Designing a minibinder against an OsmC family peroxiredoxin

The target is an OsmC family peroxiredoxin from a Schekmanbacteria bacterium, possibly one domain of it: MEVKRRLAMKIIYNGKKEFTVNVRNHSFTVDQPVDNGGENKGPTPPEIFAASLGTCIGVYVASYCNTKGIKTEGLMFDVDWKFSEEHEKIEEISVKIFMPDESYKAREKAILRVAEHCLIHNTITGNPKIDLSINKKQEA

The starting binder is a helical protein of 79 residues: QSEEEIAEEFQELEAKLEILLETAKMTGLLKEAKFKIIKEIEDEIRFVQENEKDPKIKKAKIDELEREIEDLKEELKNQ

Predicted starting complex, target first:
Amino acid sequence: MEVKRRLAMKIIYNGKKEFTVNVRNHSFTVDQPVDNGGENKGPTPPEIFAASLGTCIGVYVASYCNTKGIKTEGLMFDVDWKFSEEHEKIEEISVKIFMPDESYKAREKAILRVAEHCLIHNTITGNPKIDLSINKKQEA
Amino acid sequence: QSEEEIAEEFQELEAKLEILLETAKMTGLLKEAKFKIIKEIEDEIRFVQENEKDPKIKKAKIDELEREIEDLKEELKNQ
């Protein structure tokens, strides 16, 4: 447990509410809807947050199912979320898992267990340390 | 002690192993996780020894799990 690798991405502000996210060889846009001052050019920060949980659950569920011979062609996930009453945080995230047939039934509880222990679920419930600093961008 | 309860307990052990393996892959920390993975496989072997009644199926499951342990132990010795 001596060496912990820090992984990184770069986020670049493009004006208004738009950002470009660069991670490894991938790039995507984060924005806001027009009625919230954006240009609707990409998903919002809460949408990305919900998607990270949903896809992380998906990796664990699909892997378990493939290992156990449970059909995964057509596996789908619906994710919805609710903000707190005062709108200062996400209060609830719901993930519905849609299996393509009934081959999962003998292992339904085990599927839910792997879903509930995915990396992002553990991160959210584990209160990760968040460090912030302000730095002057270095000139090229 | 029912047959249903035994099957449920085995599925819990399988889920624990899957969680350990996927987390190790996603974080890139397989070396750090290998001792936990070996322990979970040992727990599965013990469960099969105690609960699998078909001798051919029991032997096949245990042989596969023991091979997996030996592979992981050998990797740990070579670090």
């Amino acid at each position: 447990m001596e060496v912990k690798r820090r992984l990184a991405m770069k986020i670049i502000y493009n004006g208004k509410k738009e950002f470009t996210v660069n991670v490894r060889n991938h790039s995507f846009t984060v924005d806001q809807p027009v009625d919230n001052g954006g240009e609707n050019k990409g998903p919002t920060p809460p949408e990305i947050f919900a998607a990270s949980l949903g896809t992380c659950i998906g990796v664990y569920v699909a892997s378990y199912c493939n290992t156990k011979g449970i059909k995964t062609e057509g596996l789908m996930f619906d994710v919805d979320w609710k903000f707190s009453e005062e709108h200062e945080k996400i209060e609830e995230i719901s993930v519905k898992i849609f299996m393509p047939d009934e081959s999962y039934k003998a292992r339904e509880k085990a599927i839910l267990r792997v879903a509930e222990h995915c990396l992002i679920h553990n991160t959210i419930t584990g209160n990760p340390k968040i460090d912030l600093s302000i730095n002057k961008k270095q000139e090229a | 002690q029912s047959e249903e309860e035994i099957a449920e307990e085995f599925q819990e052990l399988e889920a624990k192993l899957e969680i350990l393996l996927e987390t190790a892959k996603m974080t890139g920390l397989l070396k750090e996780a290998k001792f936990k993975i070996i322990k979970e496989i040992e727990d599965e072997i013990r469960f099969v020894q105690e609960n699998e009644k078909d001798p051919k199926i029991k032997k096949a499951k245990i042989d596969e799990l023991e091979r997996e342990i030996e592979d992981l132990k050998e990797e740990l010795k070579n670090q």

The site on the target is mostly helical. Cys56, Val59, Tyr60, Tyr64, Ala110, Val114 and Leu119 offer nonpolar surface, Ser63, Thr67 and His117 add polar groups, and Lys68, Arg107, Lys109 and Arg113 supply positive charge. The binder lays its first helix along this surface.

All structures and binding effects here are model predictions, and experiments might show something different. Each trial mutates the parent sequence, meaning the best binder so far, and is compared with it.

Trial 1 combines E12Q, E14D and E32D. Binder Glu12 grazes target Arg113, Glu14 lies against target Lys68 and forms salt bridges with it and Arg107, and Glu32 has no steady contact. The predicted affinity, set against the parent sequence, comes out far behind. No reliable bound structure emerges. Aspartate is one carbon shorter than glutamate and may not reach Glu14's partners, but the mutations cannot be judged separately.

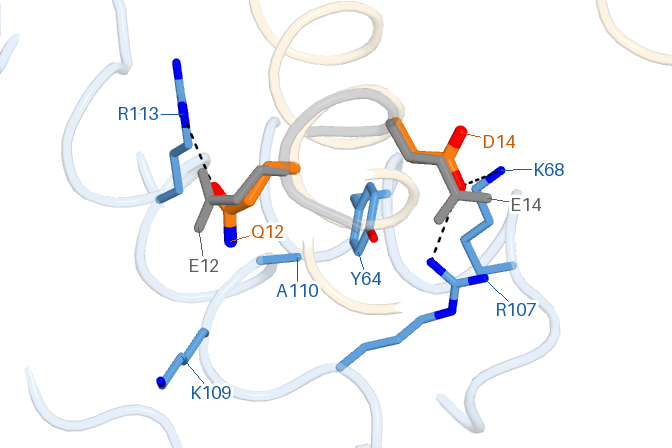
E14D and E12Q near target Lys68, Arg107 and Arg113, with old side chains in gray, new ones in orange and target residues in blue. Here and below, any dashes link polar atoms that lie close in one sampled model; the text goes by what most predictions agree on, which may be fewer bonds.

Trial 2 pairs E12T with E14D, again altering the binder's light touch on target Arg113 and its salt bridges to Lys68 and Arg107. This variant is dropped, as it is predicted to bind worse. Its placement is uncertain. The shortened acid may matter, as may threonine's modest helix propensity.

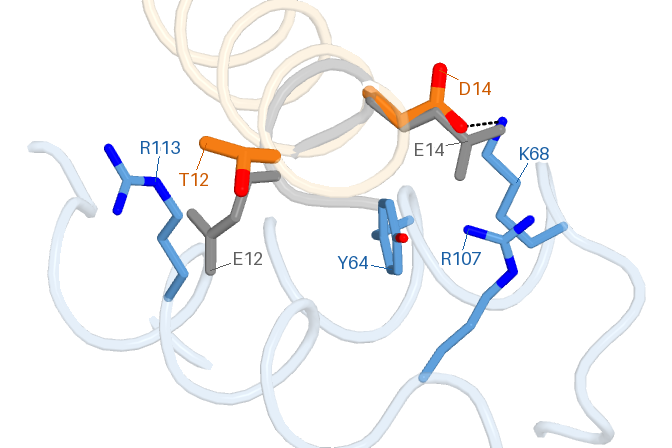
E14D and E12T with target Tyr64, Lys68, Arg107 and Arg113.

Trial 3 joins E14D, at the same salt bridges, to L29V, in a binder loop with no steady target contact. Modelled binding is greatly diminished, and the complex is again poorly defined. E14D is common to all three losses, which suggests that glutamate's reach matters, although it is never tested alone.

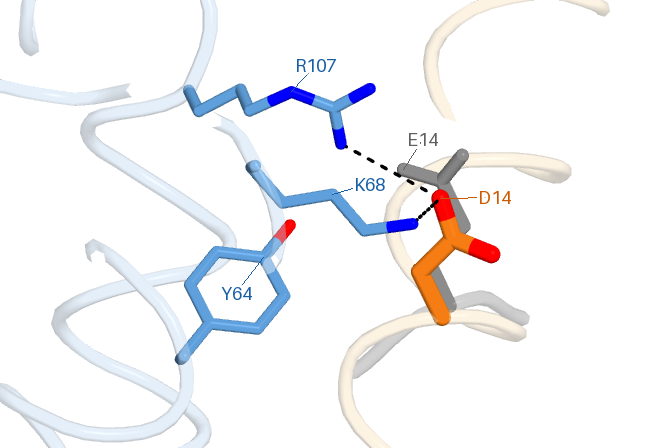
E14D with target Tyr64, Lys68 and Arg107.

Trial 4 makes Q11F, E18K and E66D. Binder Gln11 hydrogen bonds to the backbone of target Ala106 and rests on Arg107. Glu18 hydrogen bonds to target Ser63 and packs against it, Tyr64 and Val114, while Glu66 makes no lasting contact. With these introduced, predicted affinity holds about steady, and the parent sequence stays. Phe11 lies against Ala106 and Arg107 without the hydrogen bond. Lys18 keeps the old contacts and adds a hydrogen bond to target Thr67, and binder Glu14 gains one to Tyr64. Position 18 apparently need not be acidic, though gains and losses could be cancelling.

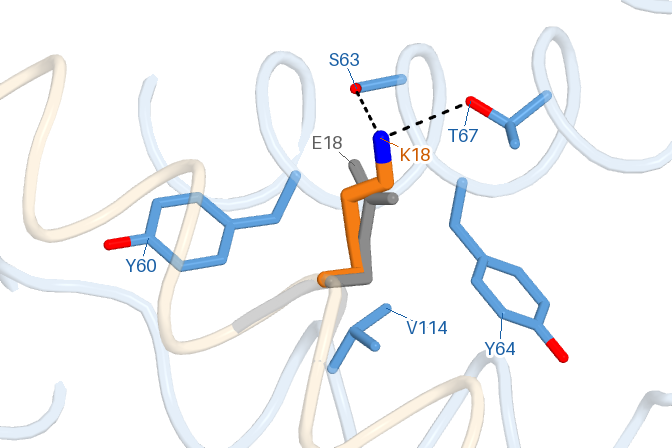
E18K with target Ser63, Tyr64, Thr67 and Val114.

Trial 5 is E22D alone. Binder Glu22 sits against target Tyr60 and Ser63 and hydrogen bonds to the serine. The variant's computed affinity comes out far behind that of the parent sequence, with no dependable pose. Since the charge is unchanged, glutamate's length probably matters for both packing and hydrogen bonding. Aspartate is also less comfortable in a helix.

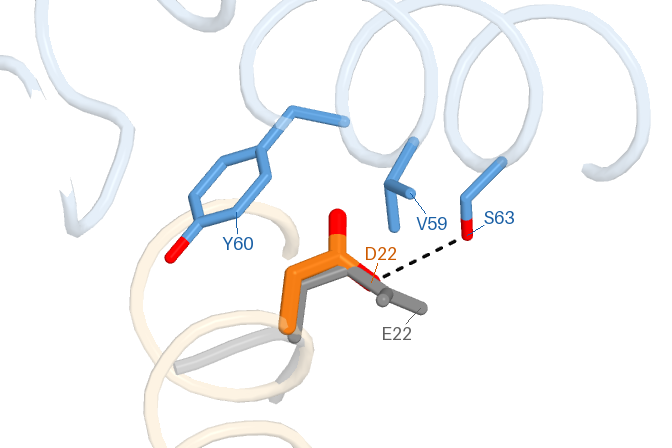
E22D with target Val59, Tyr60 and Ser63.

Trial 6 combines Q11W, E14R and E22D, at the binder residues touching target Ala106 and Arg107, Lys68 and Arg107, and Tyr60 and Ser63, respectively. The variant is expected to bind far worse and is discarded. It cannot be placed with confidence. Arg14 would bring positive charge to a positive patch, but E22D alone is already very costly, so we learn little about the other two.

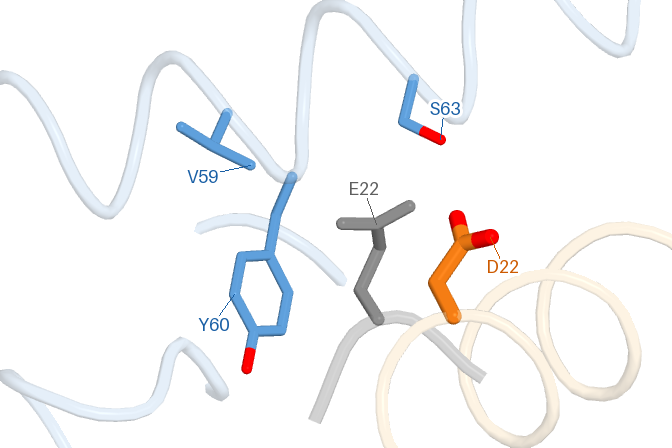
E22D with target Val59, Tyr60 and Ser63, the variant being overlaid on the earlier design's pose.

Trial 7 is L65F, in the binder's third helix, where Leu65 has no steady contact with the target. Predicted binding is diminished and the pose becomes uncertain. Interface contacts do not explain this, although a larger ring could disturb the binder's own packing.

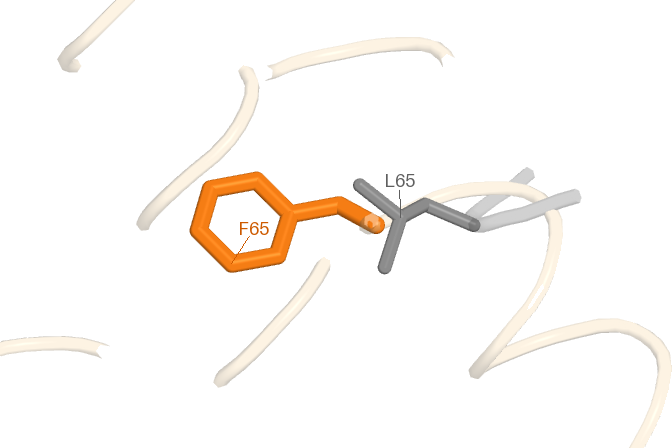
L65F, with no target residue close enough to draw.

Trial 8 is E40D, in the binder's second helix, also without a regular target partner. With it introduced, computed affinity falls, and no clear binding mode remains. The contacts again offer no reason, but aspartate may weaken the helix.

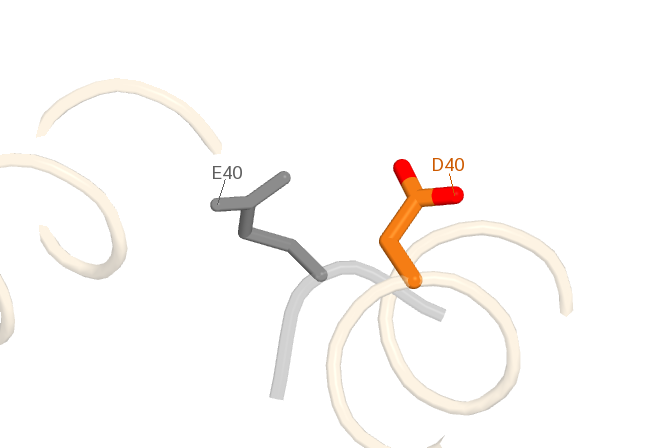
E40D overlaid on the earlier design's pose, with no target residue near enough to show.

Trial 9 pairs Q11E with K53N. Binder Gln11 touches target Ala106 and Arg107, whereas Lys53 lies in a loop without steady contact. Predicted affinity comes out behind the parent sequence. Glu11 gives up both partners for packing on target Ala110, and Asn53 stays off the target. A carboxylate cannot donate a hydrogen bond as glutamine's amide can, which may contribute to the loss.

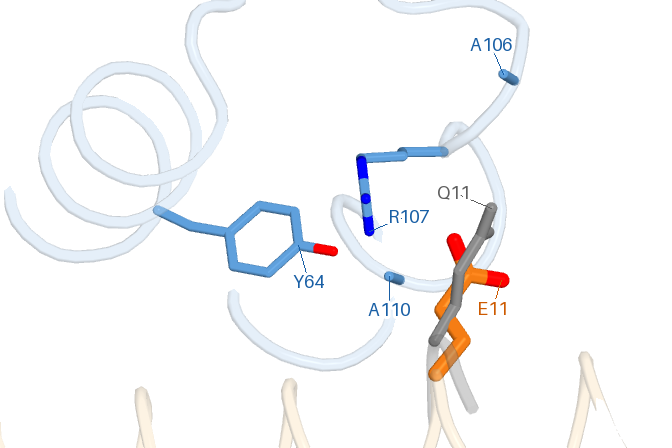
Q11E with target Ala106, Arg107 and Ala110.

Trial 10 is T23Y, replacing a binder threonine that hydrogen bonds to target Tyr60. This variant is predicted to bind far worse and is dropped. It has no trustworthy bound structure. The large ring probably cannot fit where the small side chain offered its hydroxyl.

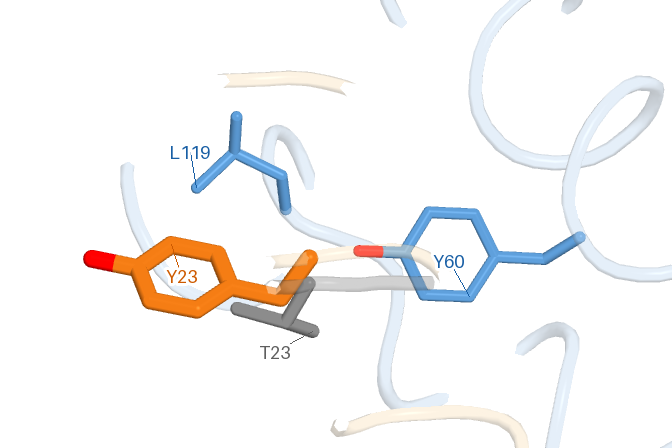
T23Y with target Tyr60 and Leu119.

Trial 11 combines Q11Y and E18T. Binder Gln11 meets target Ala106 and Arg107, and Glu18 meets Ser63, Tyr64 and Val114. Modelled binding is enhanced, and this variant becomes the parent sequence. Tyr11 packs against Ala106 and Arg107, and its backbone hydrogen bonds to target Tyr64. Thr18 still touches Tyr64 and Val114 but lacks the hydrogen bond to Ser63. Binder Glu14 now packs against Tyr64 and hydrogen bonds to it, while Glu8 loses its salt bridge to target Lys109. A smaller residue at 18 may let the helix settle around Tyr64, with the ring at 11 covering the arginine, but the credit belongs to the pair.

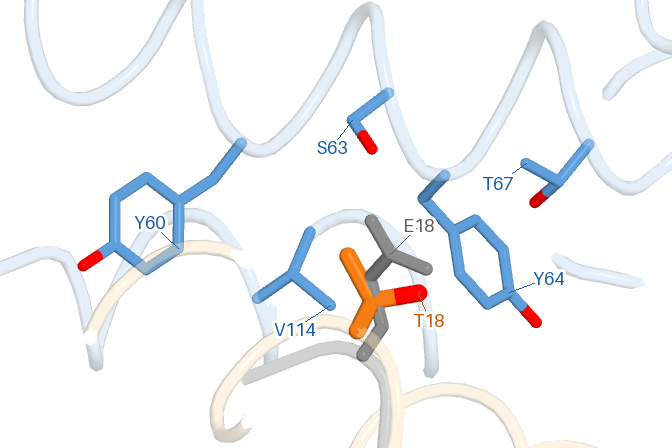
E18T with target Ser63, Tyr64 and Val114.

Trial 12 makes T18M and R46E. Binder Thr18 rests on target Tyr64 and Val114, and Arg46 has no steady partner. With these introduced, predicted affinity falls sharply. Met18 touches Tyr64 and Thr67 but leaves Val114, and Glu46 remains off the target. Length alone is an unlikely cause, since glutamate and lysine at 18 both reached Val114. Losing that contact may matter, as may the charge reversal within the binder.

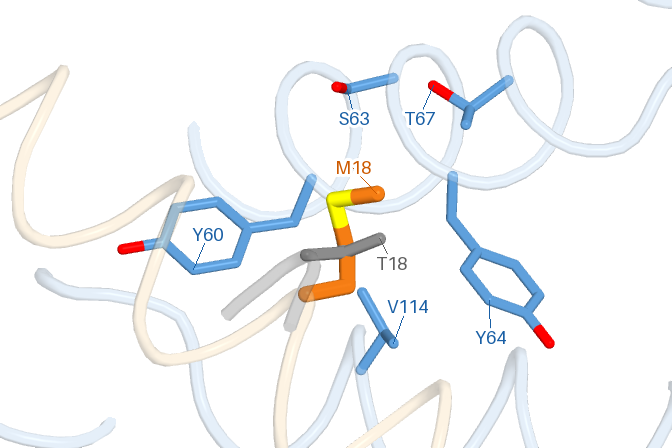
T18M with target Tyr64, Thr67 and Val114.

Trial 13 is A15R. Binder Ala15 lies directly against target Ala110. The variant's modelled affinity comes out far behind, and it finds no convincing pose. Arginine is probably too large for this close approach, and it would also put positive charge near target Arg113.

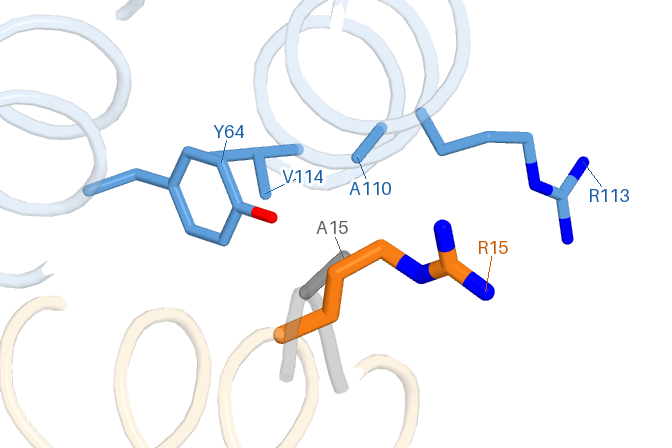
A15R with target Ala110, Arg113 and Val114.

Trial 14 is E12Q alone. In the current parent sequence, binder Glu12 forms a salt bridge with target Arg113. The variant is predicted to bind better and is kept as the new parent sequence. Gln12 hydrogen bonds to Arg113, and binder Glu8 now packs against target Lys109. A neutral amide may keep the polar contact at a lower cost in shed water. The result also suggests that E12Q was not the problem in trial 1, though the background differs.

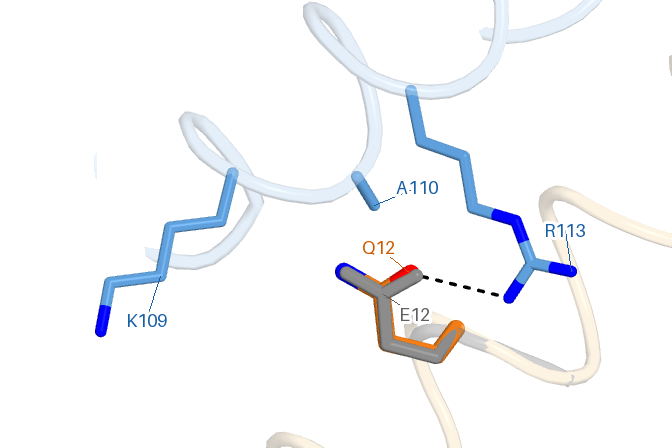
E12Q with target Lys109, Ala110 and Arg113.

Trial 15 combines E3A, A33K and Q49L, at binder positions without steady target contact. Predicted binding is enhanced, and all three mutations enter the parent sequence. Only Leu49 reaches the target, just brushing Arg107. The salt bridge to target Lys68 passes from binder Glu14 to Glu42 in the second helix, and binder Lys16 sits near the like charge of Arg113. A small shift that engages the second helix may explain the gain, but no one mutation can be credited.

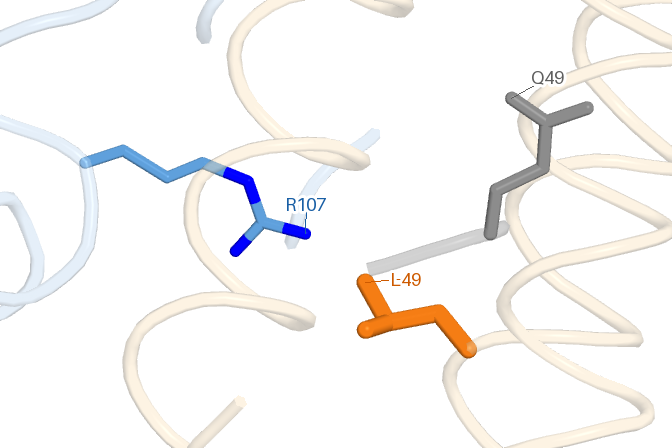
Q49L with target Arg107, the old binder being overlaid on the new pose.

Trial 16 is K16Q. Binder Lys16 packs against target Arg113, bringing positive charges together. With glutamine introduced, computed affinity holds about steady, so the parent sequence is retained. Gln16 keeps the packing without the charge. Any repulsion was probably mild, perhaps screened by water.

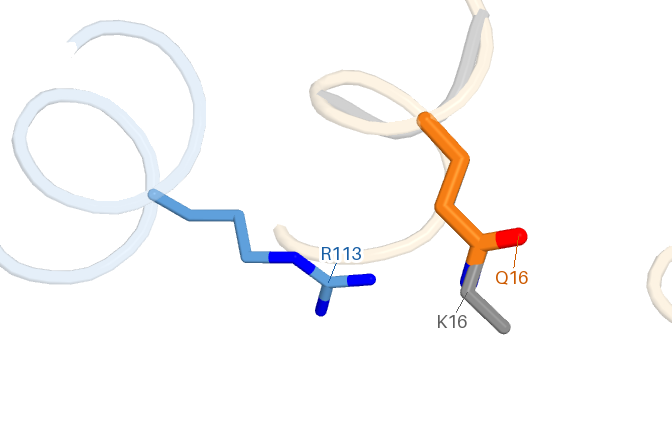
K16Q with target Arg113.

Trial 17 makes A15L, E22F and R46E. Binder Ala15 packs against target Ala110 and Arg113. Glu22 lies on target Val59, Tyr60 and Ser63 and hydrogen bonds to the serine, and Arg46 grazes target Thr67. Predicted affinity comes out far behind the parent sequence, with no reliable complex. Leucine may crowd position 15 and phenylalanine cannot make Glu22's hydrogen bond, but R46E also appeared in an earlier large loss.

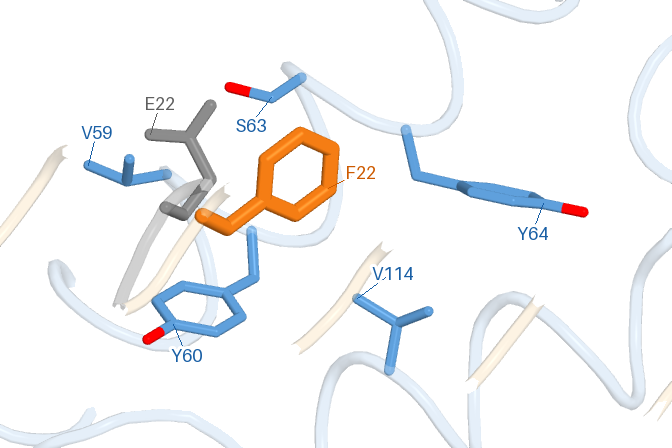
E22F with target Val59, Tyr60 and Ser63.

Trial 18 pairs A15V with E22V, again changing the binder residues that face target Ala110 and Arg113, and Val59, Tyr60 and Ser63. The variant is expected to bind far worse and is set aside. Val15 adds contact with target Val114, but Val22 retains only Tyr60. Binder Glu14 regains its salt bridge to Lys68, while Glu8 leaves Lys109 and Tyr11 loses both Ala106 and its backbone hydrogen bond to Tyr64. Extra bulk at 15 may displace the helix, and valine at 22 cannot hydrogen bond to Ser63. Either could drive the loss.

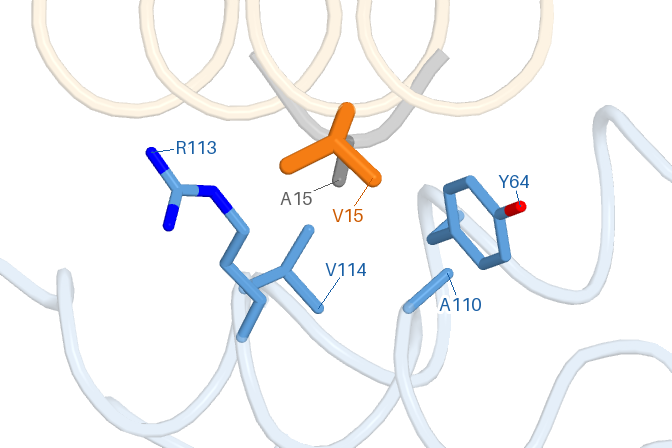
A15V with target Ala110, Arg113 and Val114.

The best design is the one from trial 15, carrying E3A, Q11Y, E12Q, E18T, A33K and Q49L. It is predicted to bind far better than the starting binder, with a confidently modelled interface.

Its sequence is: QSAEEIAEEFYQLEAKLTILLETAKMTGLLKEKKFKIIKEIEDEIRFVLENEKDPKIKKAKIDELEREIEDLKEELKNQ

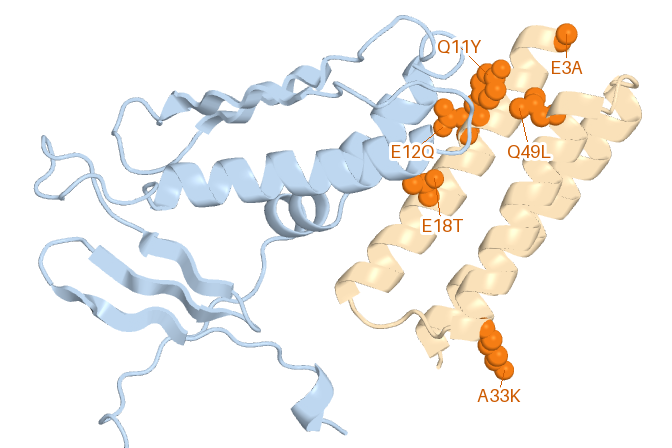
The final complex, with the target in pale blue, the binder in pale orange and side chains that differ from the start as orange spheres.

For this target, the predictions favor a helix with closely fitted side chains along its middle. These are alanine at binder position 15 against target Ala110 and Arg113, glutamate at 22 reaching Ser63, and threonine at 23 hydrogen bonding to Tyr60. Binder Ile19, Met26 and Thr27 cover the largely nonpolar surface around target Val59, Tyr60, Val114 and Leu119, although they were never varied.

Toward the target's basic residues, the predictions favor neutral glutamine at binder position 12 for Arg113 and glutamate at 14 for Arg107 and Tyr64, with binder Glu42 pairing with Lys68. Tyrosine at 11, lying over target Ala106 and Arg107, is favored together with threonine at 18, on Tyr64 and Val114. Position 16 accepts lysine or glutamine.

The predictions argue against bulk at binder positions 15 and 23 and against replacing Glu22, even with aspartate. Less certainly, they disfavor aspartate at 14 and glutamate at 11. Changes away from the interface also need care, since L65F and E40D each lower predicted binding from positions with no steady hold on the target.